The target is a cold-shock domain (CSD) protein from Lactobacillaceae, possibly one domain of a longer chain: MIKGIVQEFDLKKGFGFIYDEFMDTDYFVHYTAITTDGFKTLKPEQNVEFQLAKGPKGYQAINVTVLD

The starting binder is an antibody Fv: VH: DVHLQESGPGLVKPSQSLSLTCYVTGYSITSFTTKTWIRQFPGNKLEWMGYIAFSGNTYYNPSLKNRISITRDTSKNQFFLKLNSVTAEDTASYYCAAVLRINFEEKDYWGQGTTLTVSS VL: QIVLTQSPAIMSASPGEKVTLTCSASSTVEQGVYYWYQQKPGSSPKLWIYSTSNLASGVPARFSGSGSGTSYSLTISSLEAEDGASYFCHQVYEGLQTFGGGTKLEIK

Modelled complex:
């Protein structure tokens, strides 16, 4: 599991970006990849754990769990 | 508007330390994901030197790791490069750069660069 | 440490031509992320392509990126005079970053 920081998340469109400082890269996250119970959303500055999956435009975040 | 500007001594003698400041206006550096130093040698080759993440963690090019220090001062909205034990091979243009994600766009900001010459 | 090789160092082409710039990595790095930067004389580099194939904001649609393993490329489908610049590939993996030596694209 990779650690990251949520940068932005669009509640209406259901996607956002998670920054991995070790890779110096933002990864796309779709709300369906969020494993949090209840309403699947993220907020800026949340700490998350995630995995990478190869998507059509490169790697994206999957199995995203909010740590705090 | 976000603006970055490098400032430094222009000339440094061999074996001394190089110190550069990146002055940032138009946005708080605590909002950037990274704060990065890159240099460009005569002949246009680019070298990534290192970065300081928004967490404060630093990551350095292994070729420089025993000579380099990148720090920040959030109260002055500045970040810094220190390179010890310089030689003529450190003569280059030095750039500071920063990354900001806003409105679902990642924006990459670079200073104009400042030339540093290492000469006796 | 990964070495990125860009060949040729200088390339010339005429407006309307298809141009492909290449970047070769010294070894395969799984989950390594590749970028391209454009730099015009007197200016700092600009992010042009990220994650191999995604155009940065404001980059014309005539540009595309592709690649896998150790072989990556930037393609201009129909060259325009404003595309004359140096292009650098860049690779990021686990706290390490490397630039290629660059290819200077000159317009005939």
């Amino acid at each position: 599991m990779i650690k990251g920081i949520v940068q932005e998340f669009d509640l209406k469109k259901g996607f956002g970006f998670i920054y991995d400082e070790f890779m110096d890269t933002d990864y796309f996250v779709h709300y369906t990849a969020i494993t949090t119970d209840g309403f699947k959303t993220l907020k800026p500055e949340q700490n998350v754990e995630f995995q990478l999956a190869k998507g059509p435009k490169g790697y994206q975040a999957i199995n995203v769990t909010v740590l705090d | 508007d976000v603006h970055l500007q490098e400032s430094g001594p222009g000339l440094v003698k061999p074996s001394q330390s190089l110190s550069l400041t990146c002055y940032v206006t138009g946005y708080s550096i605590t909002s950037f994901t990274t704060k990065t130093w890159i240099r460009q040698f005569p002949g246009n080759k680019l070298e990534w030197m290192g970065y300081i993440a928004f967490s404060g963690n630093t990551y350095y090019n292994p070729s420089l790791k025993n000579r380099i220090s990148i720090t920040r001062d959030t109260s002055k909205n500045q970040f810094f490069l220190k390179l010890n034990s310089v030689t003529a091979e450190d003569t280059a243009s030095y750039y500071c750069a920063a990354v900001l994600r806003i409105n679902f766009e990642e924006k990459d900001y670079w200073g104009q660069g400042t030339t540093l010459t290492v000469s006796s | 440490q990964i070495v990125l090789t860009q060949s040729p160092a200088i390339m010339s082409a005429s407006p309307g031509e298809k141009v492909t710039l290449t970047c070769s990595a010294s070894s395969t790095v799984e989950q390594g992320v590749y970028y391209w930067y454009q730099q015009k004389p007197g200016s700092s580099p600009k992010l042009w392509i990220y994650s191999t194939s995604n155009l940065a904001s404001g980059v014309p649609a005539r540009f595309s990126g592709s690649g896998s393993g150790t072989s990556y490329s930037l393609t201009i489908s129909s060259l325009e005079a404003e595309d004359g610049a140096s292009y650098f590939c860049h690779q990021v993996y686990e706290g390490l970053q490397t630039f290629g030596g660059g290819t200077k694209l000159e317009i005939k």

HC and LC mark the binder's heavy and light chains, each numbered sequentially rather than by an antibody scheme. Residues without either mark belong to the target.

The site centres on a short helical turn, Glu21, Phe22 and Met23, and the strands around it. These present acidic residues (Glu8, Asp10, Asp24, Asp26), aromatics (Phe9, Phe15, Phe17, Tyr19, Tyr59) and the aliphatic Ile5 and Leu52. Every structure and binding outcome here is a computational estimate, and none has been measured. Each mutant is made from the best design so far and compared with it.

Does binding rise on changing HC phenylalanine 54 to arginine, HC serine 55 to methionine and HC asparagine 103 to glutamine? HC Phe54 rests on Ile5, HC Ser55 hydrogen-bonds to Glu21, and HC Asn103 makes a backbone hydrogen bond with Glu8.

Prediction: It doesn't; binding falls sharply. The mutant cannot be placed reliably on the target. Putting a charge beside Ile5 and removing a hydroxyl from Glu21 could both hurt, but the mutations cannot be judged separately. The starting design stays.

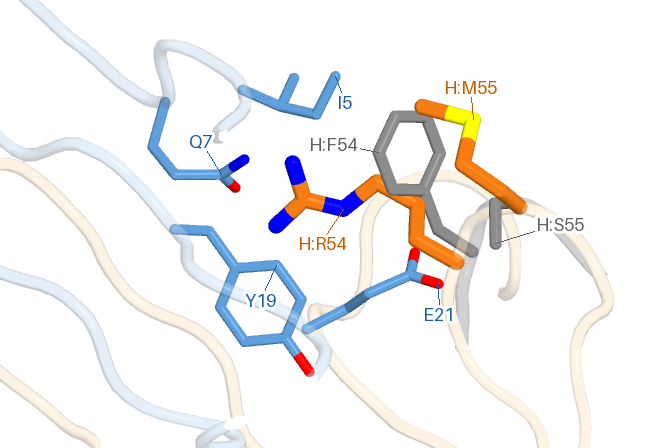
HC phenylalanine 54 to arginine and HC serine 55 to methionine, overlaid on the earlier pose near Ile5, Tyr19 and Glu21, with old side chains gray, new ones orange and target residues blue. Only one of the repeated predictions is pictured each time, with dashes for its possible hydrogen bonds; the description keeps to bonds found in a majority of the models.

What happens to affinity when LC glycine 95 is changed to aspartate? This glycine forms a backbone-to-backbone hydrogen bond with Phe22.

Prediction: Affinity falls. No dependable pose emerges. The close backbone approach may need glycine's small size and flexibility, and a carboxylate probably suits this acidic region poorly. The glycine is kept.

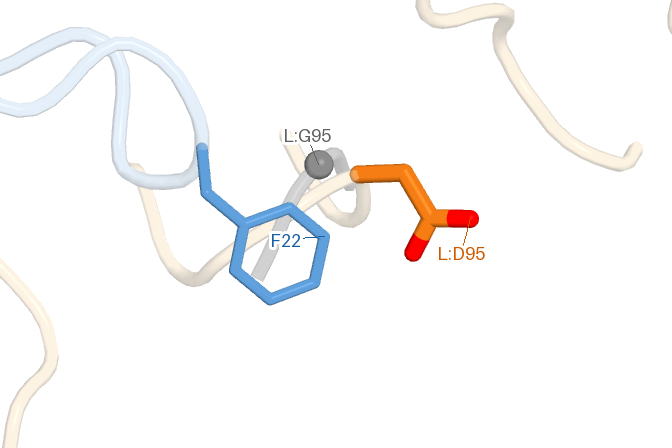
LC glycine 95 to aspartate, beside Phe22.

Does changing LC glutamine 31 to tyrosine make the binder stickier? The glutamine lies against Leu52 and Tyr59.

Prediction: Yes, stickier. The tyrosine meets the same partners, and its broad ring probably covers that hydrophobic patch better than an amide does. The gain comes despite a lost hydrogen bond between LC Tyr35 and Thr25. This mutant becomes the best design so far.

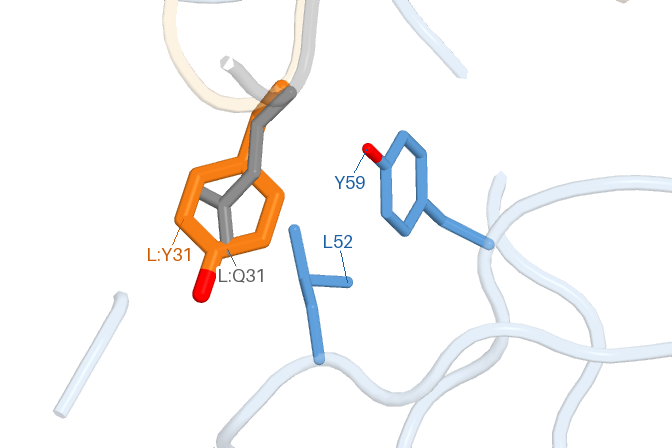
LC glutamine 31 to tyrosine, with Leu52 and Tyr59.

What happens to binding with HC phenylalanine 54 to methionine, HC phenylalanine 104 to leucine and LC tyrosine 31 to methionine? HC Phe54 touches Ile5, and LC Tyr31 covers Leu52 and Tyr59. HC Phe104 sits among Glu8, Phe9, Asp10, Phe15 and Phe17, its backbone hydrogen-bonded to Glu8.

Prediction: It likely goes far down. The modelling finds no trustworthy arrangement for the complex. All the replacements are hydrophobic, which suggests that ring shape matters at one or more of these positions. None is adopted.

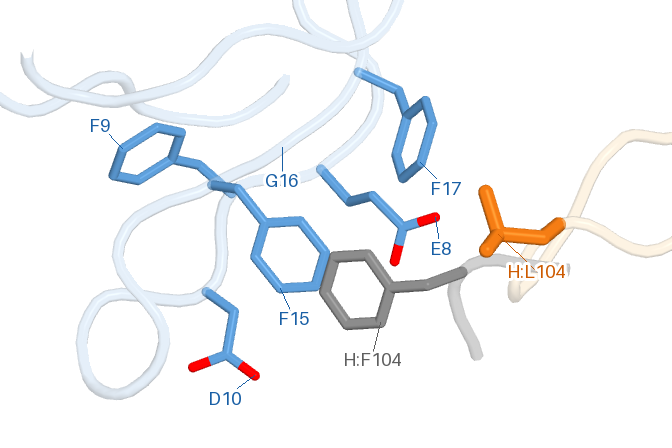
HC phenylalanine 104 to leucine, among Glu8, Phe9, Asp10, Phe15 and Phe17.

What does HC phenylalanine 54 to tyrosine do to affinity? The phenylalanine's partner is Ile5.

Prediction: It leaves affinity essentially unchanged. The tyrosine keeps Ile5 and also reaches Tyr19. The ring presumably does the work, with the hydroxyl merely tolerated. The mutation is not taken up here.

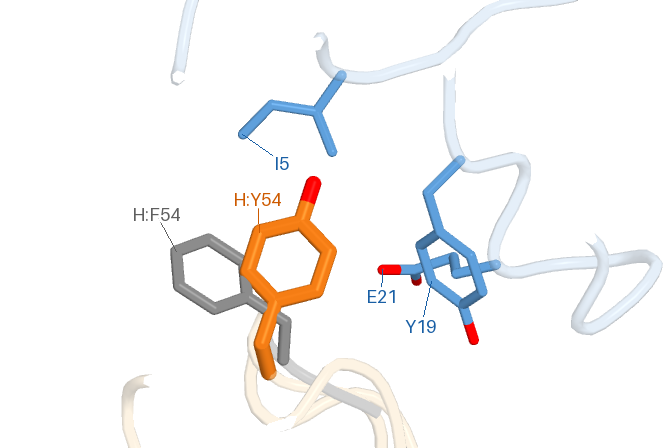
HC phenylalanine 54 to tyrosine, near Ile5, Tyr19 and Glu21.

What is the effect on affinity of HC threonine 34 to serine? The threonine presses against Tyr19 and Asp24 and hydrogen-bonds to Asp24.

Prediction: Affinity increases. Serine keeps the hydrogen bond while giving up the packing. Neighbouring HC Thr33 now touches Gln7 and Tyr19 and bonds to Tyr19 through backbone, while HC Phe32 leaves Ile5, Gln7 and Glu45. Removing a methyl group may let this loop settle more comfortably. The serine is carried forward.

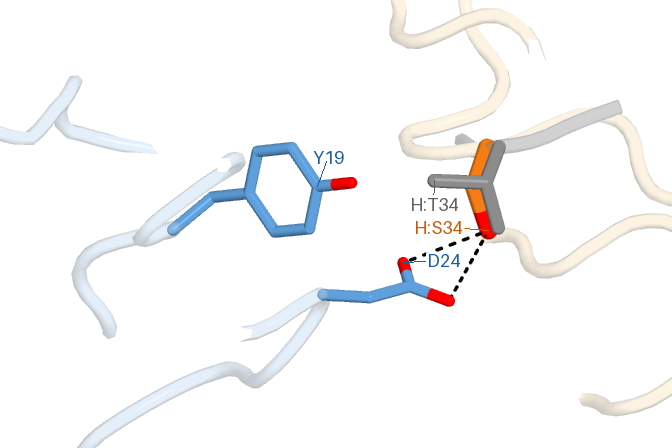
HC threonine 34 to serine, beside Tyr19 and Asp24.

Is binding raised by HC serine 34 to proline, HC glutamate 105 to leucine and LC glutamate 94 to isoleucine? HC Ser34 bonds to Asp24, HC Glu105 has no consistent partner, and LC Glu94 leans on Phe22.

Prediction: It isn't; it drops steeply. The proline touches Tyr19 and Asp24 but cannot donate a hydrogen bond, and HC Thr33 loses its Gln7 contact and its bond to Tyr19. The isoleucine meets Met23 instead of Phe22, and the leucine finds no steady partner. Proline is a plausible culprit, though it is not tested alone. All are dropped.

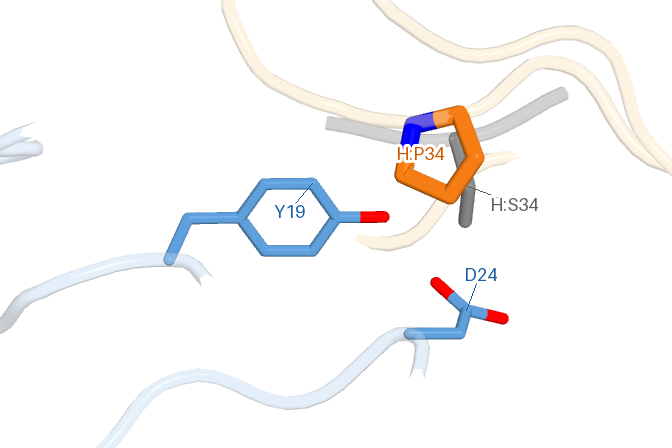
HC serine 34 to proline, beside Tyr19 and Asp24.

What happens to affinity when HC phenylalanine 54 to tyrosine is introduced with HC Ser34 now in place? The phenylalanine still rests on Ile5.

Prediction: Affinity holds steady. The tyrosine touches only Ile5 this time, so the two rings again look interchangeable. The best design so far is unchanged.

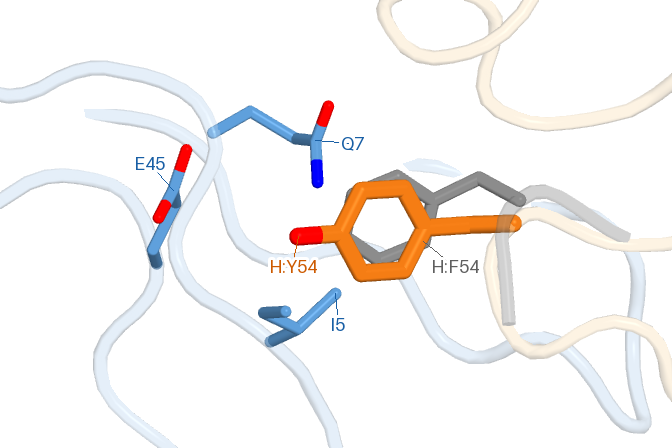
HC phenylalanine 54 to tyrosine, near Ile5, Gln7 and Glu45.

Is the binder stickier with HC serine 34 to isoleucine, HC tyrosine 51 to histidine and HC tyrosine 59 to leucine? HC Ser34 bonds to Asp24. HC Tyr51 lies against Asp24 and bonds to the backbone of Glu21 and Phe22. HC Tyr59 contacts both Glu21 and Phe22, with a hydrogen bond to Glu21.

Prediction: No, far less sticky. The mutant's position on the target is uncertain. Each mutation removes a hydroxyl serving the helical turn or Asp24, so together they probably dismantle that polar network. They are discarded.

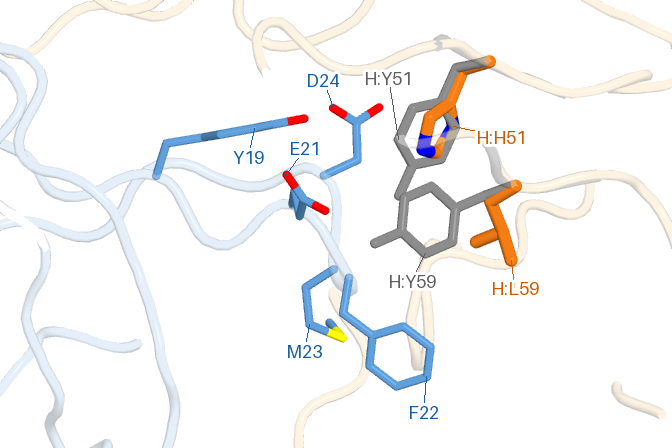
HC tyrosine 51 to histidine and HC tyrosine 59 to leucine, overlaid on the earlier pose around Glu21, Phe22 and Asp24.

What happens to binding in the HC serine 55 to histidine mutant? The serine hydrogen-bonds to Glu21.

Prediction: It likely goes down. The histidine lies against Ile5 and makes no bond to Glu21. A short hydroxyl side chain seems to fit that carboxylate better, and the new packing apparently does not compensate. Serine stays.

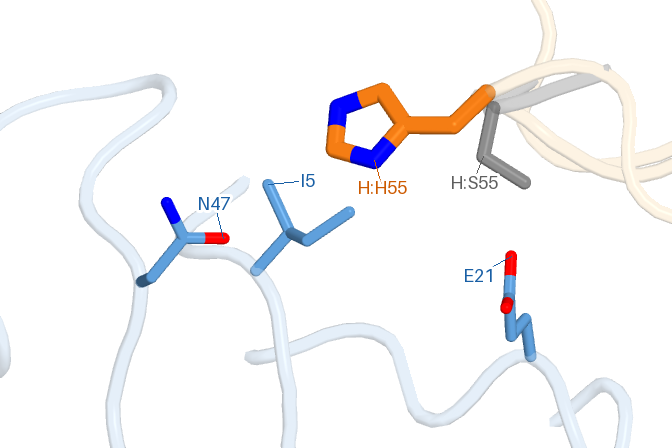
HC serine 55 to histidine, near Ile5, Glu21 and Asn47.

What do HC tyrosine 51 to arginine, HC phenylalanine 54 to tyrosine and HC glutamate 106 to leucine do to affinity? HC Tyr51 bonds to the backbone of Glu21 and Phe22 and touches Asp24. HC Phe54 rests on Ile5, and HC Glu106 sits near the like-charged Asp26.

Prediction: They raise it. The arginine keeps the old contacts and adds a salt bridge to Asp24. The leucine only grazes Asp26 but removes the repulsion, and the tyrosine stays on Ile5. Meanwhile HC Thr33 loses its Gln7 contact and Tyr19 bond, and HC Arg101 stops packing against Asp26, though their salt bridge remains.

Since HC Tyr54 made no clear difference alone, better charge matching is the likely explanation, but the credit cannot be divided between the arginine and the leucine. All three mutations are carried forward.

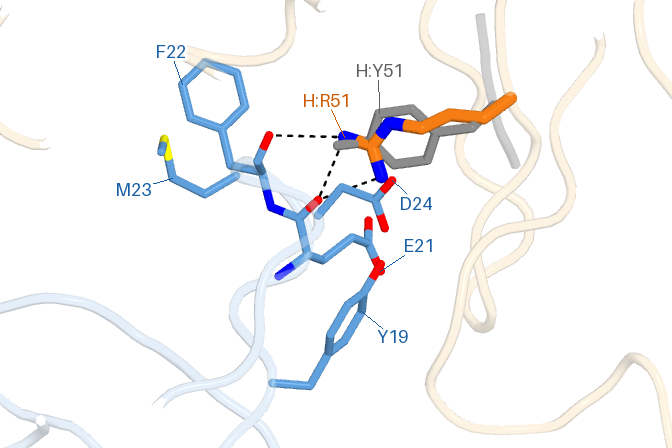
HC tyrosine 51 to arginine, with Glu21, Phe22 and Asp24.

How does HC arginine 101 to asparagine affect affinity? The arginine runs alongside Glu8 and Phe17 and forms a salt bridge with Asp26.

Prediction: Affinity decreases. Asparagine retains only the Phe17 contact. Being short and neutral, it cannot supply the salt bridge, which probably accounts for the loss. Arginine is retained.

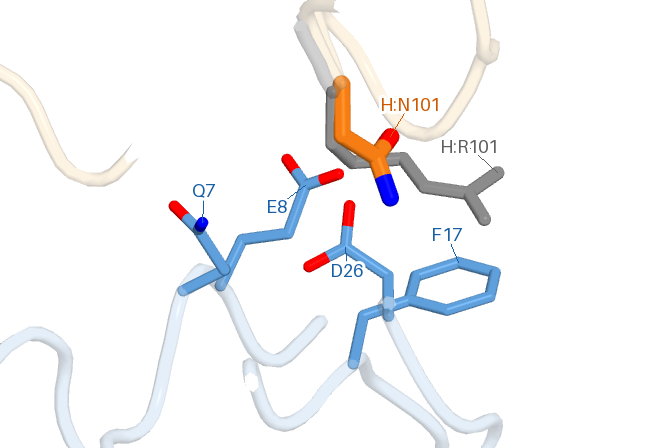
HC arginine 101 to asparagine, among Gln7, Glu8, Phe17 and Asp26.

Does binding rise with HC tyrosine 54 to phenylalanine, HC serine 55 to glycine and HC arginine 101 to phenylalanine? The original residues respectively touch Ile5, hydrogen-bond to Glu21, and pair with Asp26 while lying along Glu8 and Phe17.

Prediction: It doesn't; it falls. HC Phe54 contacts Ile5 and Tyr19, HC Gly55 scarcely reaches Glu21, and HC Phe101 meets Gln7, Phe17 and Asp26 without a charge. New backbone hydrogen bonds join HC Thr33 to Tyr19 and LC Tyr31 to Tyr59. These gains seem not to repay the lost bonds to Glu21 and Asp26, though neither loss is isolated here. The mutant is set aside.

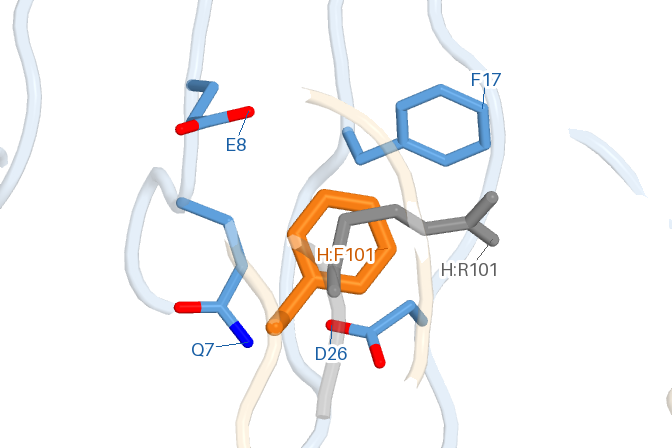
HC arginine 101 to phenylalanine, among Gln7, Glu8, Phe17 and Asp26.

What happens to affinity when HC phenylalanine 32 becomes threonine? In the best design so far, this ring is back against Ile5, Gln7 and Glu45.

Prediction: Affinity holds steady. Threonine keeps only Ile5, suggesting that the other contacts contribute little. The mutation is not adopted.

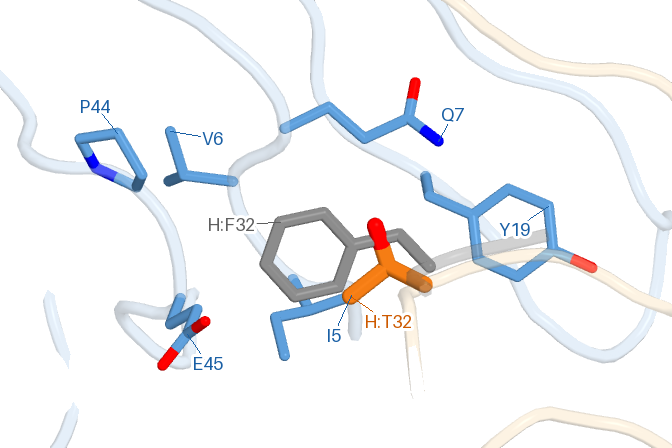
HC phenylalanine 32 to threonine, near Ile5, Gln7 and Glu45.

Does HC threonine 33 to phenylalanine make the binder stickier? The threonine only brushes Gln7 and Tyr19.

Prediction: No, about equally sticky. The ring spreads over Tyr19, Asp24, Thr25 and Asp26. HC Phe32 gains packing and a backbone hydrogen bond with Tyr19, and HC Ser34 gains a backbone bond with Asp24. However, HC Asn103 loses its bond to Glu8 and HC Phe104 leaves Phe9, so gains in one loop may cancel losses in another. Threonine stays.

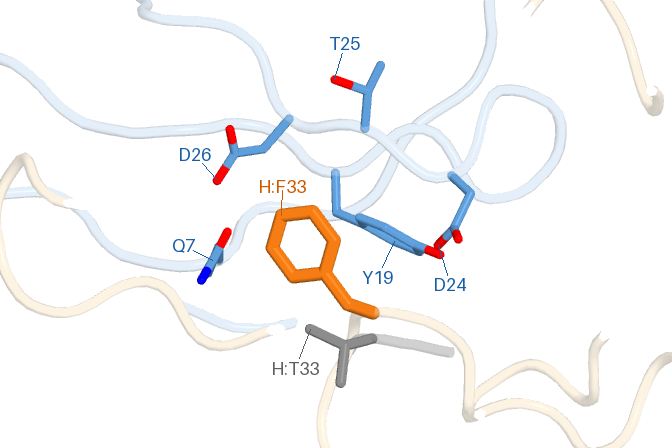
HC threonine 33 to phenylalanine, near Tyr19, Asp24, Thr25 and Asp26.

What happens to binding in the LC valine 33 to threonine mutant? The valine touches Thr25.

Prediction: It likely stays put. The threonine has no lasting contact with the target, so the valine's packing appears to matter little. Valine remains.

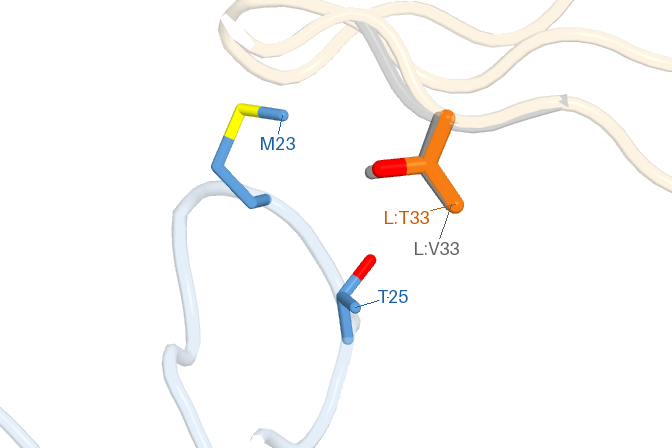
LC valine 33 to threonine, near Met23 and Thr25.

What does HC phenylalanine 32 to tyrosine do to affinity? The phenylalanine contacts Ile5, Gln7 and Glu45.

Prediction: It leaves affinity about the same. Like threonine, tyrosine keeps only Ile5, which again suggests a tolerant position. Phenylalanine is kept.

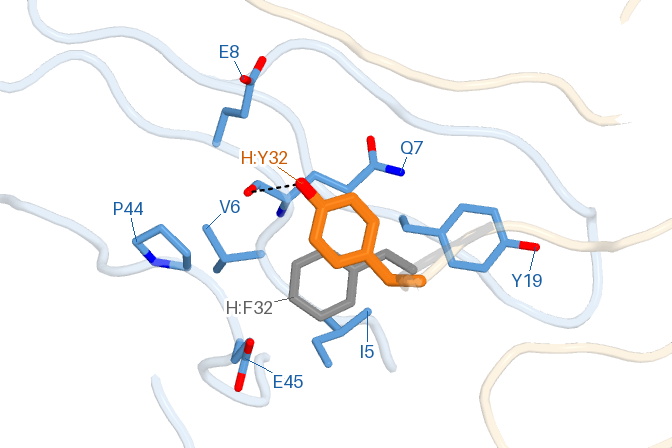
HC phenylalanine 32 to tyrosine, near Ile5, Gln7 and Glu45.

The best design overall combines LC glutamine 31 to tyrosine with HC threonine 34 to serine, HC tyrosine 51 to arginine, HC phenylalanine 54 to tyrosine and HC glutamate 106 to leucine. It is predicted to bind far better than the start, and its interface is modelled with confidence.

Its sequence is: VH: DVHLQESGPGLVKPSQSLSLTCYVTGYSITSFTSKTWIRQFPGNKLEWMGRIAYSGNTYYNPSLKNRISITRDTSKNQFFLKLNSVTAEDTASYYCAAVLRINFELKDYWGQGTTLTVSS VL: QIVLTQSPAIMSASPGEKVTLTCSASSTVEYGVYYWYQQKPGSSPKLWIYSTSNLASGVPARFSGSGSGTSYSLTISSLEAEDGASYFCHQVYEGLQTFGGGTKLEIK

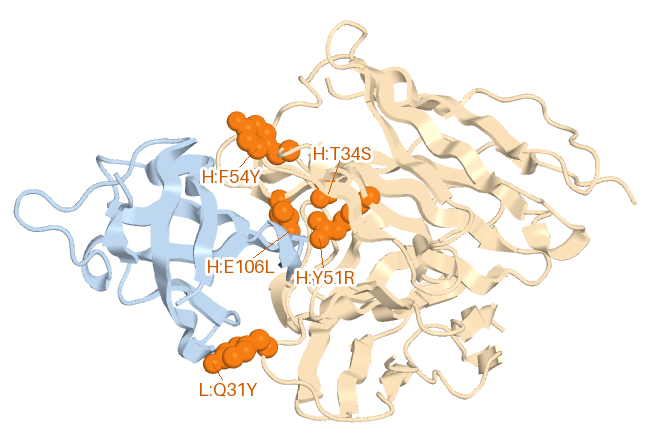
The final complex, with the target pale blue, the binder pale orange and side chains that differ from the start as orange spheres.

The predictions favor a binder that meets this target's acidic residues with positive charge and hydrogen-bond donors. HC Arg101 pairs with Asp26, while HC Arg51, HC Ser34 and LC Gln97 engage Asp24. HC Ser55, HC Asn57 and HC Tyr59 bond to Glu21, and LC Gly95 lets the backbone meet Phe22. HC Arg51 and the neutral HC Leu106 are supported only as part of a combination.

On the hydrophobic patches, the predictions favor rings: LC Tyr31 over Leu52 and Tyr59, and either phenylalanine or tyrosine at HC 54 against Ile5. HC Phe104, among Phe9, Phe15 and Phe17, also looks worth keeping, although it was never changed alone. HC 32, HC 33 and LC 33 tolerate the substitutions tried without a predicted gain.

The computed results argue against aspartate at LC 95, removing the charge at HC 101, and replacing the small hydroxyl side chains at HC 34 and HC 55 with bulky or nonpolar ones. Above all, they discourage trading hydrogen bonds and salt bridges to Glu21, Asp24 and Asp26 for extra packing.